A lysine projects from a short β-strand of the bacterial small ribosomal subunit protein bS16, midway across the site approached here by a nanobody. All structures and outcomes below were model-based predictions, and none was tested experimentally.

Target sequence: MAVKIRLQRYGSKKRPFYRLVAADSRNKRDGRYLEIIGTYNPLTEPATVKIDEDKAQRWLAEGAQVTDTVKNLFKNAGITKKVN

Starting nanobody, numbered sequentially along the chain: QVQLQESGGGLVQAGGSLRLSCAASGHTSRISLMGWFRQAPGKEREFVGAIRRSSSRTSYADSVKDRFTISRDNAKNTVYLEMNNLKPEDTAVYYCAADSQIILATYIPSAWAYWGQGTQVTVSS

A model of the two together, with the target as the first chain:
């Protein structure tokens, strides 16, 4: 199974809110994910990002790929592909 | 639920030192981030510094980074703020904060889930 870590829109049109999710890259339908890893709230200034480091590291260690946006978020958070 | 309790505040002369403690209780195994904010009368709550549980990585506000040190004791679920060379401008209520996740933009108070009651630090000239 090829896993990708990506943002998934969750909020409404007026109040967008995103989940950081691990998902099967072959299945891109909205609402399908394996695990929620964090959140992104674009409505604060600056935008607020919260990431569960343990979950992120586990998926990266299992070979999950990341979208370009998530790559930047992990870089800014100091999250690497190292287990524990 | 996580509860935070600060201690160690008080009155100190300018140039002096204090060490604040923040003990966490409840579901503490989920805490990933602990930190300190402060609020002077008539001012907004201001970020002081933070420490990660996993890496002991610290960050500090520019106004304090050469004078304040954050450390922790994981066995006691306690974080410390060691304040040196205190100035009257450091007078404030100091709050401990915590979160179960890594926060980008740590200086935003509304991003943090758990807060202590605060402890008063007063620096006289």
């Amino acid at each position: 199974m090829a896993v990708k870590i990506r943002l998934q829109r969750y909020g409404s049109k007026k109040r967008p809110f995103y989940r950081l999710v691990a998902a099967d890259s072959r299945n891109k339908r909205d609402g399908r994910y394996l695990e929620i890893i964090g959140t992104y709230n674009p409505l604060t200034e600056p935008a607020t990002v919260k990431i569960d480091e343990d979950k992120a590291q586990r998926w990266l260690a299992e070979g999950a790929q990341v979208t370009d946006t998530v790559k930047n978020l992990f870089k800014n958070a100091g999250i690497t592909k190292k287990v524990n | 639920q996580v509860q935070l309790q600060e201690s160690g505040g008080g009155l100190v002369q300018a140039g002096g030192s204090l060490r604040l403690s923040c003990a966490a209780s409840g579901h503490t195994s989920r805490i990933s981030l602990m930190g300190w904010f402060r609020q002077a009368p008539g001012k907004e709550r201001e970020f002081v510094g933070a420490i990660r549980r996993s890496s002991s990585r610290t960050s500090y506000a520019d106004s304090v980074k050469d004078r304040f040190t954050i450390s922790r004791d994981n066995a006691k679920n306690t974080v410390y703020l060691e304040m040196n060379n205190l100035k009257p401008e450091d007078t404030a209520v100091y709050y401990c904060a915590a979160d179960s996740q890594i926060i980008l933009a740590t200086y935003i108070p509304s991003a943090w889930a758990y807060w202590g009651q605060g402890t008063q630090v007063t620096v006289s000239s």

That lysine, target Lys50, formed a salt bridge with Asp99 in the binder's CDR3 loop. In the same loop, Ile102 and Leu104 made backbone hydrogen bonds with target Ile51 and Val49, respectively. From CDR2, Arg52 hydrogen-bonded to the backbone of target Ala77, and Ser54 to target Glu53. Each round made changes to the best binder so far, the parent sequence.

The first round, Arg57Tyr/Asp99Ser, greatly weakened the predicted interaction. Arg57 in CDR2 had only grazed target Ala77 and Gly78, whereas Asp99 had paired with target Lys50. The variant could not be placed reliably on the target. Losing the salt bridge was a plausible cause, although the two changes could not be separated.

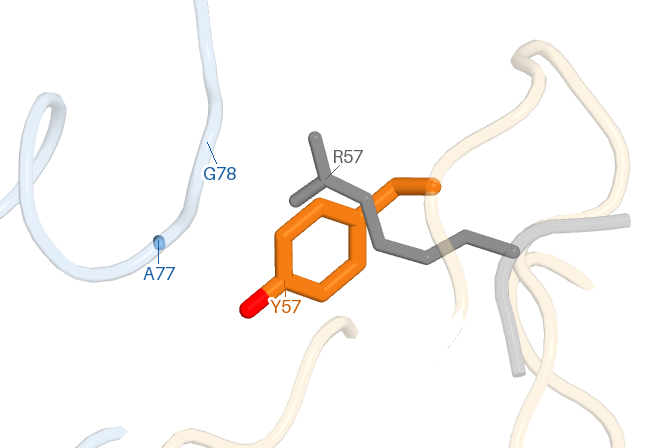
Arg57Tyr beside target Ala77 and Gly78, with the old side chain gray, the new one orange and target residues blue. The close-ups each come from a single predicted structure, whose polar contacts are dashed; some don't hold up in repeat predictions, and the text doesn't count them.

Round two evaluated Arg52Lys/Leu104Tyr, which badly hurt predicted binding. No dependable model of the complex emerged. Lysine is shorter than arginine and might have failed to reach the backbone of target Ala77, while tyrosine might have crowded target Val49, Asn76 and Ala77, against which the leucine had rested.

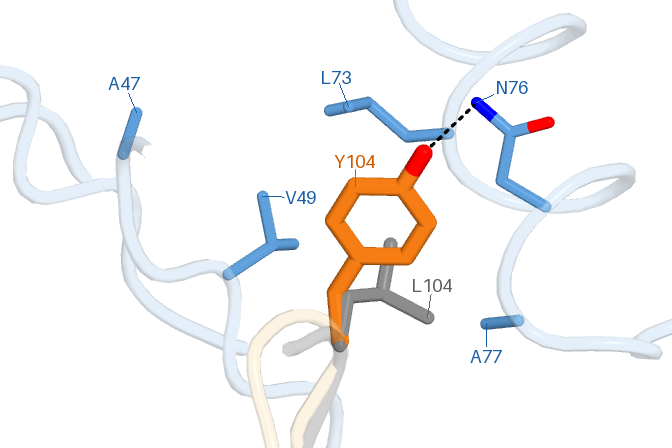
Leu104Tyr amid target Val49, Leu73, Asn76 and Ala77.

Given Ile102Lys/Leu104Phe, predicted binding dropped steeply, and the binder again had no clear position. Ile102 had lain against target Glu53, so a lysine might have offered a charge pair, but no benefit appeared alongside the larger ring at binder position 104. Either change could have been responsible.

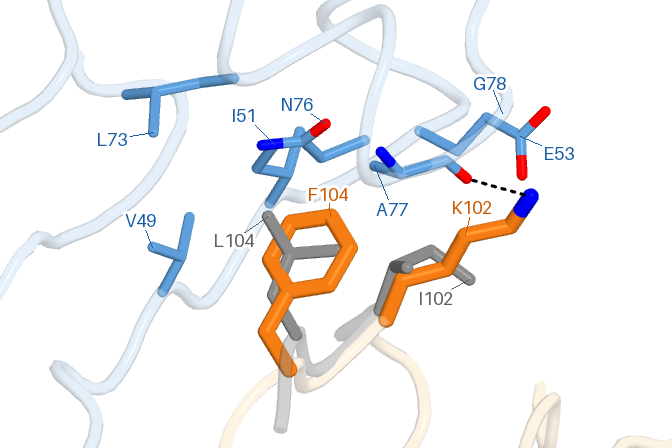
Ile102Lys/Leu104Phe near target Val49, Ile51, Glu53 and Ala77.

Introduced in round four, Asp99Arg severely compromised the computed affinity. The arrangement of the complex became uncertain. This change put a positive group where a carboxylate had met target Lys50, presumably turning attraction into repulsion.

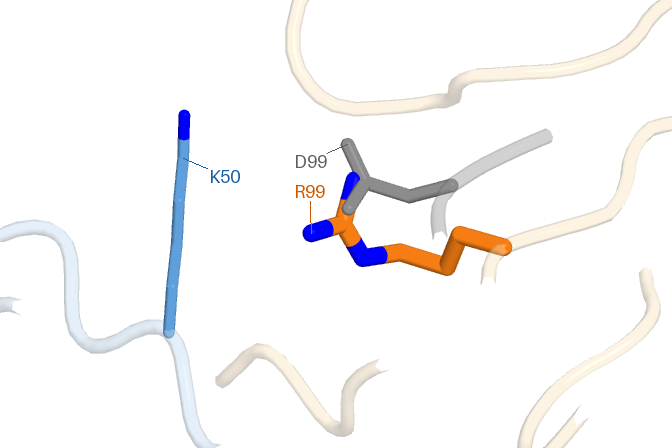
Asp99Arg opposite target Lys50.

Ala105Gly rendered the binder stickier toward the target in the model. Both alanine and glycine merely brushed target Pro46 and Ala47, but contacts shifted around them. Binder Arg57 and Thr106 gained hydrogen bonds to the backbones of target Ala77 and Glu45, respectively, and Ile102 reached target Ile79. Meanwhile, Leu104 lost its packing against target Val49, and Tyr107 left target Pro46. Glycine permits backbone angles that alanine disfavors and may have let CDR3 settle differently. This variant became the parent sequence.

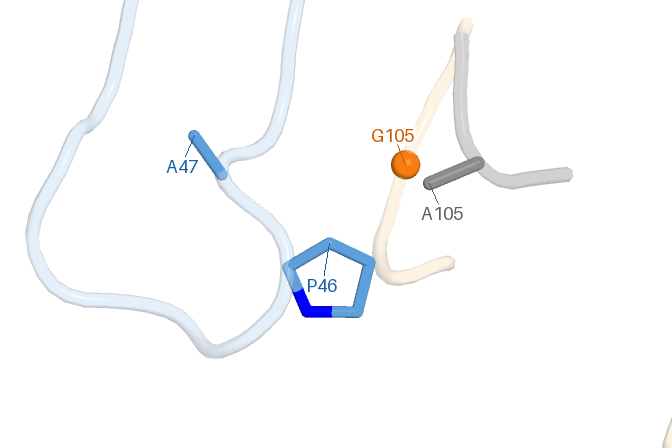
Ala105Gly beside target Pro46 and Ala47.

The Leu104Trp variant lost predicted affinity. Tryptophan kept the leucine's contacts, added packing against target Val49 and hydrogen-bonded to the backbone of target Asn76. These additions did not explain the decline, and showed that more contacts need not mean a better design.

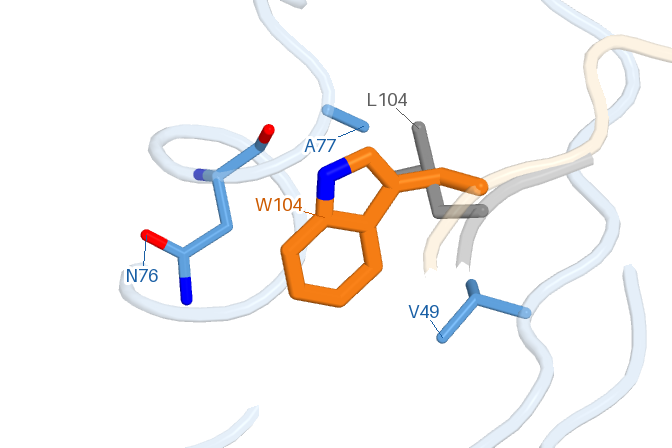
Leu104Trp against target Val49, Asn76 and Ala77.

Leu104Ile, in round seven, left the predicted interaction essentially alone. Isoleucine retained the backbone bond to target Val49 and the packing against Ala77, while losing touch with Asn76. A branched hydrocarbon of the same size apparently served about as well, and the parent sequence kept its leucine.

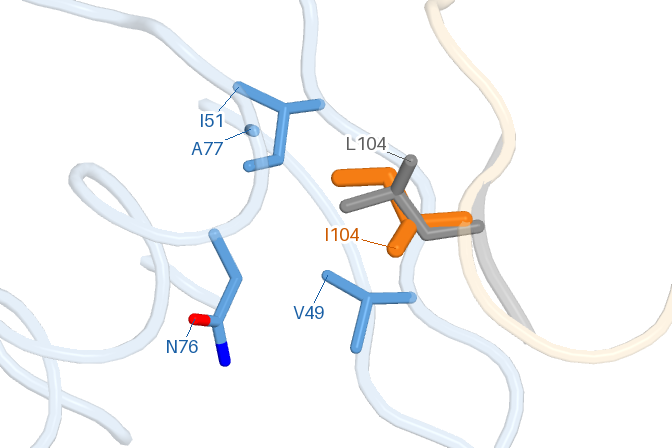
Leu104Ile among target Val49, Ile51, Asn76 and Ala77.

Round eight evaluated Gln101His/Tyr107Thr, which helped predicted binding. Histidine lay against target Lys50, Ile51 and Asp52, as glutamine had by this stage. Tyr107 had lacked a lasting contact, and threonine only skimmed target Pro46. Nearby, binder Leu104 regained target Val49 and Ile108 settled against target Pro46 and Thr48, while Arg57 and Thr106 lost their hydrogen bonds to the target backbone. Closer packing along the strand may have outweighed those losses. Neither change could be credited alone, and both entered the parent sequence.

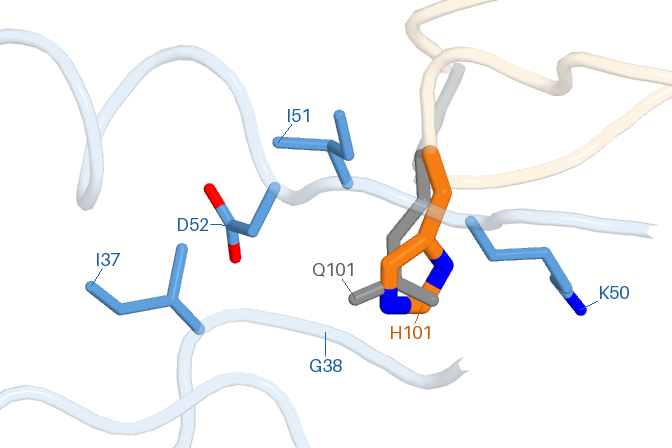
Gln101His beside target Lys50, Ile51 and Asp52.

With Arg57Thr/Ile102Tyr, predicted binding fell. Threonine gave up the arginine's marginal contacts. Tyrosine kept the backbone bond to target Ile51 and the packing against Glu53, but exchanged Ile79 for Ala77. Binder Ser32 gained a hydrogen bond and Arg52 a salt bridge, both with target Glu53. Possibly these did not make up for the lost hydrophobic contact with Ile79, though neither change was isolated.

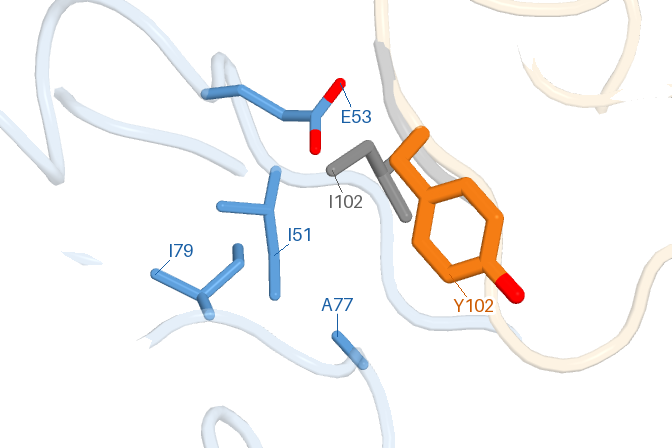
Ile102Tyr near target Ile51, Glu53, Ala77 and Ile79.

Introduced together, Ile102Met/Leu104Asn gave a much lower computed affinity. Both positions kept their backbone bonds, but methionine lost the packing against target Glu53 and Ile79, and asparagine that against Val49, Asn76 and Ala77. Binder Ile108 also left target Thr48. Backbone pairing seemed insufficient without side chains that filled the adjoining surface.

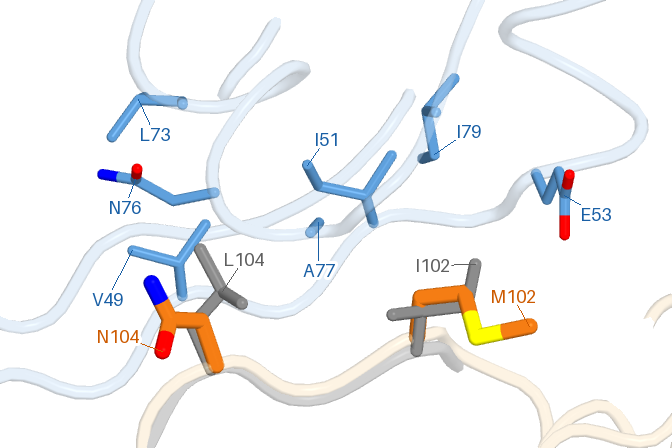
Ile102Met/Leu104Asn near target Val49, Glu53, Asn76, Ala77 and Ile79.

His101Asp made the binder far less sticky in the model. The aspartate still touched target Lys50 and Ile51, but brought a negative charge close to target Asp52. The strand pairing slipped by one residue: binder position 101 took over the backbone bond to target Ile51 from Ile102, and Ile103 bonded to target Val49. Binder Arg52 lost its hold on target Ala77, and Ile102 left target Glu53. Charge repulsion may have prompted the slip.

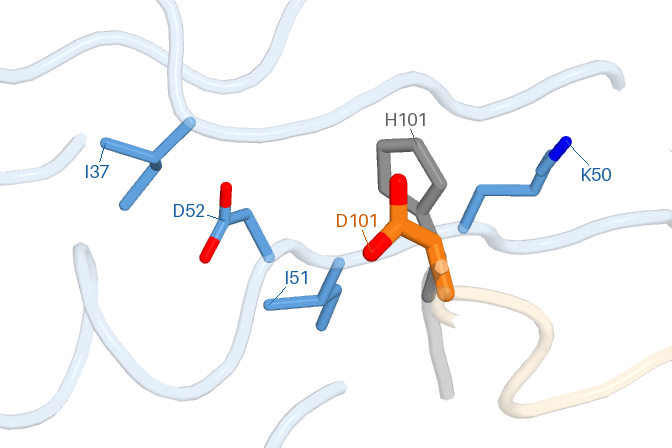
His101Asp next to target Lys50, Ile51 and Asp52.

The Arg52Leu variant lost much of its predicted affinity. Arginine had donated a hydrogen bond to the backbone of target Ala77, near the end of a helix, where exposed carbonyls suit a positive donor. Leucine has no side-chain donor and made no persistent contact, and binder Ile108 also came off target Thr48. The long reach and polar tip of arginine therefore appeared important.

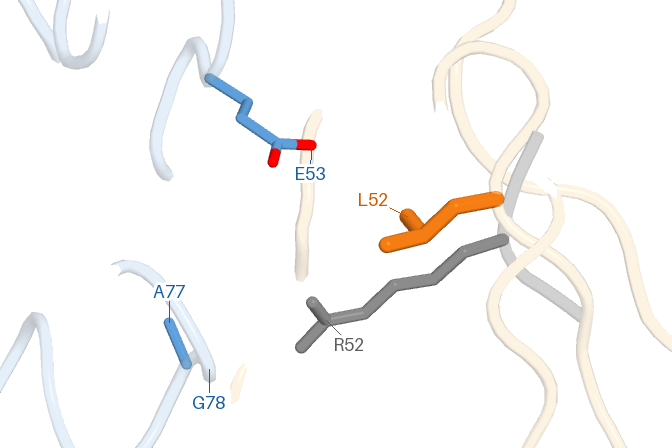
Arg52Leu near target Glu53, Ala77 and Gly78.

In round thirteen, Asp99Thr greatly weakened the modelled interaction. Threonine replaced the salt bridge to target Lys50 with no stable contact, and binder Ile108 again lost target Thr48. Because threonine is uncharged, the result suggested that avoiding repulsion was not enough and that the negative charge itself contributed.

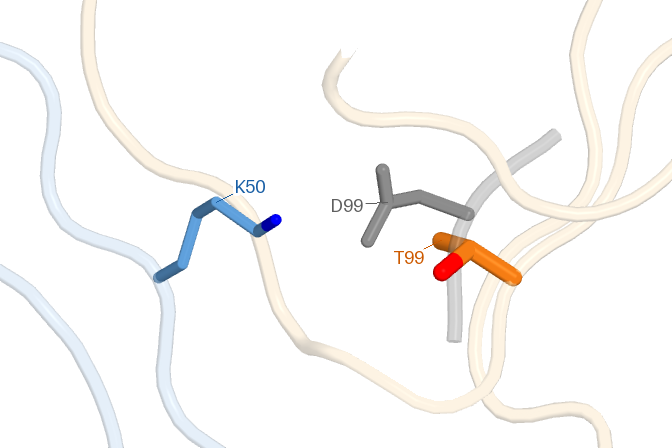
Asp99Thr opposite target Lys50.

Round fourteen evaluated Leu104Met, which sharply hurt predicted binding. Methionine stayed with target Val49 but traded Asn76 and Ala77 for Ala47. The pairing slipped again, with binder His101 bonding to target Ile51 and Ile103 to target Val49, while Arg52 lost target Ala77. Since isoleucine had been tolerated and tryptophan had fared worse, a compact, branched shape seemed to matter beyond hydrophobicity.

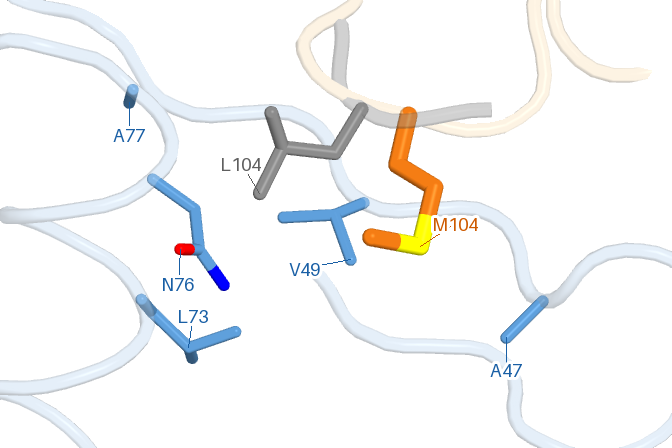
Leu104Met among target Ala47, Val49, Asn76 and Ala77.

Given Ile108Val, predicted binding rose. Valine, one carbon smaller, rested against target Thr44, Pro46 and Thr48, just as isoleucine had. It may have fitted this loop and the start of the strand more comfortably, but the unchanged contacts offered no explanation. The change was carried into the parent sequence.

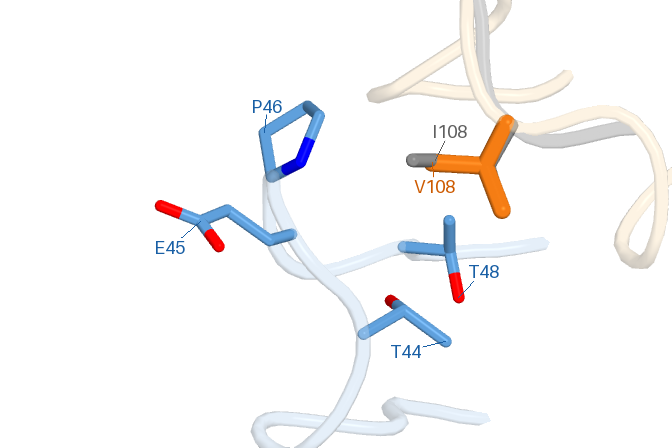
Ile108Val against target Thr44, Pro46 and Thr48.

Introduced in round sixteen, Ile103Asn/Leu104Lys left the computed affinity heavily compromised. Isoleucine had packed against target Lys50. Asparagine instead met Val49, Ile51 and Ala77, hydrogen-bonding to the backbones of the first two, while lysine kept Val49 but lost Asn76 and Ala77. Binder His101 displaced Ile102 as the backbone partner of target Ile51, and the CDR2 hydrogen bonds from Arg52 and Ser54 disappeared. Together, the polar replacements apparently pulled the loop out of register.

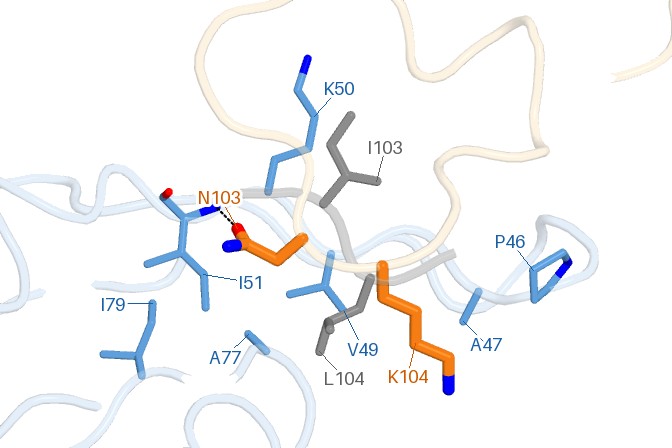
Ile103Asn/Leu104Lys near target Val49, Lys50, Ile51 and Ala77.

Arg57Ile rendered the binder no more or less sticky, by prediction. Arginine had made only glancing contact with target Asn76, Ala77 and Gly78, and isoleucine made none consistently. This tolerance suggested that the changes at positions 99 and 102 had mattered more in rounds one and nine. Arginine stayed in the parent sequence.

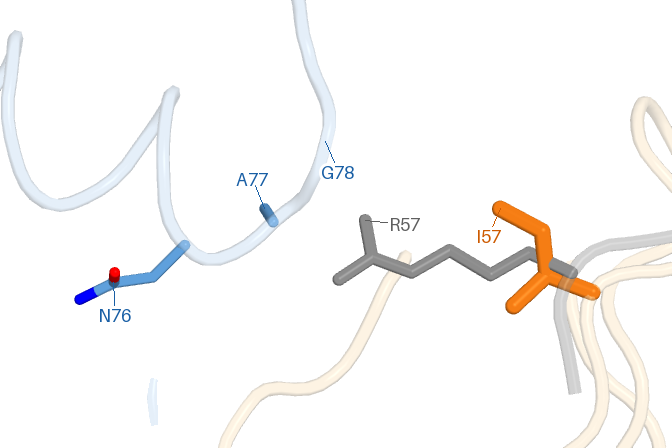
Arg57Ile near target Asn76, Ala77 and Gly78.

The Asp99Gly/Ala111Gly variant suffered a large loss of predicted affinity and had no trustworthy placement. Asp99 had supplied the salt bridge, while Ala111, also in CDR3, had touched target Thr48 and hydrogen-bonded through its backbone to target Lys50. The missing charge was consistent with earlier rounds, although added flexibility could also have contributed.

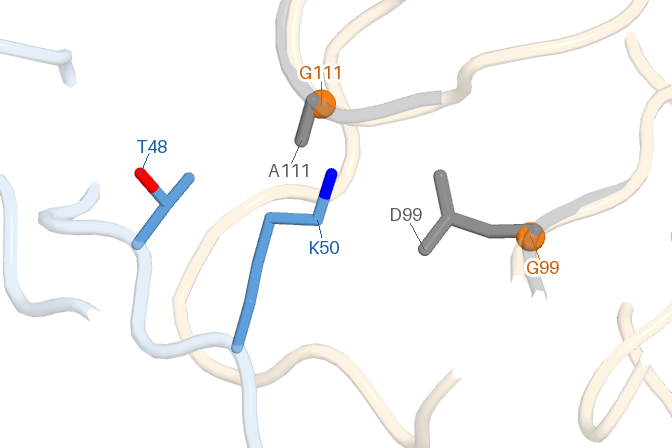
Asp99Gly/Ala111Gly near target Thr48 and Lys50, with the variant laid onto the pose of the parent sequence.

Ile102Ala, in round nineteen, drastically weakened the predicted interaction. Isoleucine had paired with the backbone of target Ile51 and packed against Glu53 and Ile79, whereas the alanine variant yielded no convincing complex. Alanine can make the same backbone bond, so the loss probably reflected its small size and weaker preference for a strand conformation.

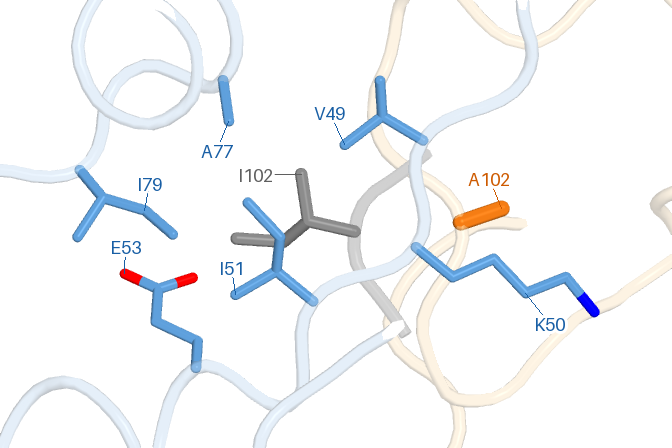
Ile102Ala among target Ile51, Glu53, Ala77 and Ile79.

The best design overall carried Gln101His/Ala105Gly/Tyr107Thr/Ile108Val. It was predicted to bind far better than the starting nanobody, with a confidently modelled interface.

Final sequence: QVQLQESGGGLVQAGGSLRLSCAASGHTSRISLMGWFRQAPGKEREFVGAIRRSSSRTSYADSVKDRFTISRDNAKNTVYLEMNNLKPEDTAVYYCAADSHIILGTTVPSAWAYWGQGTQVTVSS

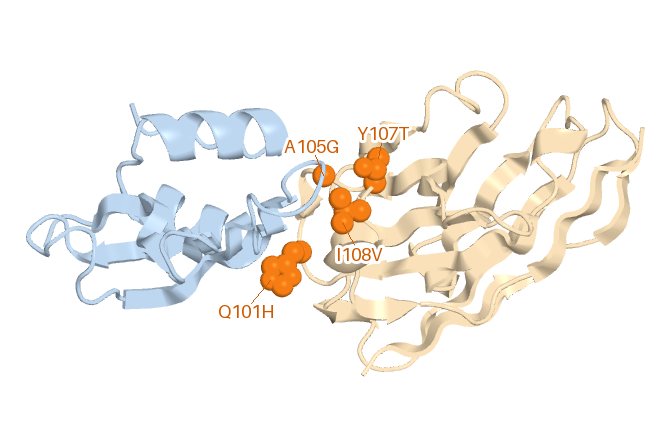
The whole final complex, with the target pale blue, the binder pale orange and side chains that differ from the start as orange spheres.

For this target, the predictions favored a CDR3 paired with the strand at target Val49 and Ile51 and held in register by branched hydrophobic side chains. These were isoleucine at binder position 102, reaching target Ile79, and leucine or isoleucine at 104, facing target Ala77. They also favored binder Asp99 opposite target Lys50, with Ile103 and Ala111 retained beside that lysine, and binder Arg52 bonding to the backbone of target Ala77. The gains came at the margins of this core, from glycine at binder position 105, valine at 108, and histidine at 101 together with threonine at 107, while position 57 tolerated isoleucine. The predictions argued against removing the charge at 99 or the hydrogen-bond donor at 52, shrinking 102 to alanine, placing an acid at 101 beside target Asp52, or giving 104 an aromatic, unbranched or polar side chain.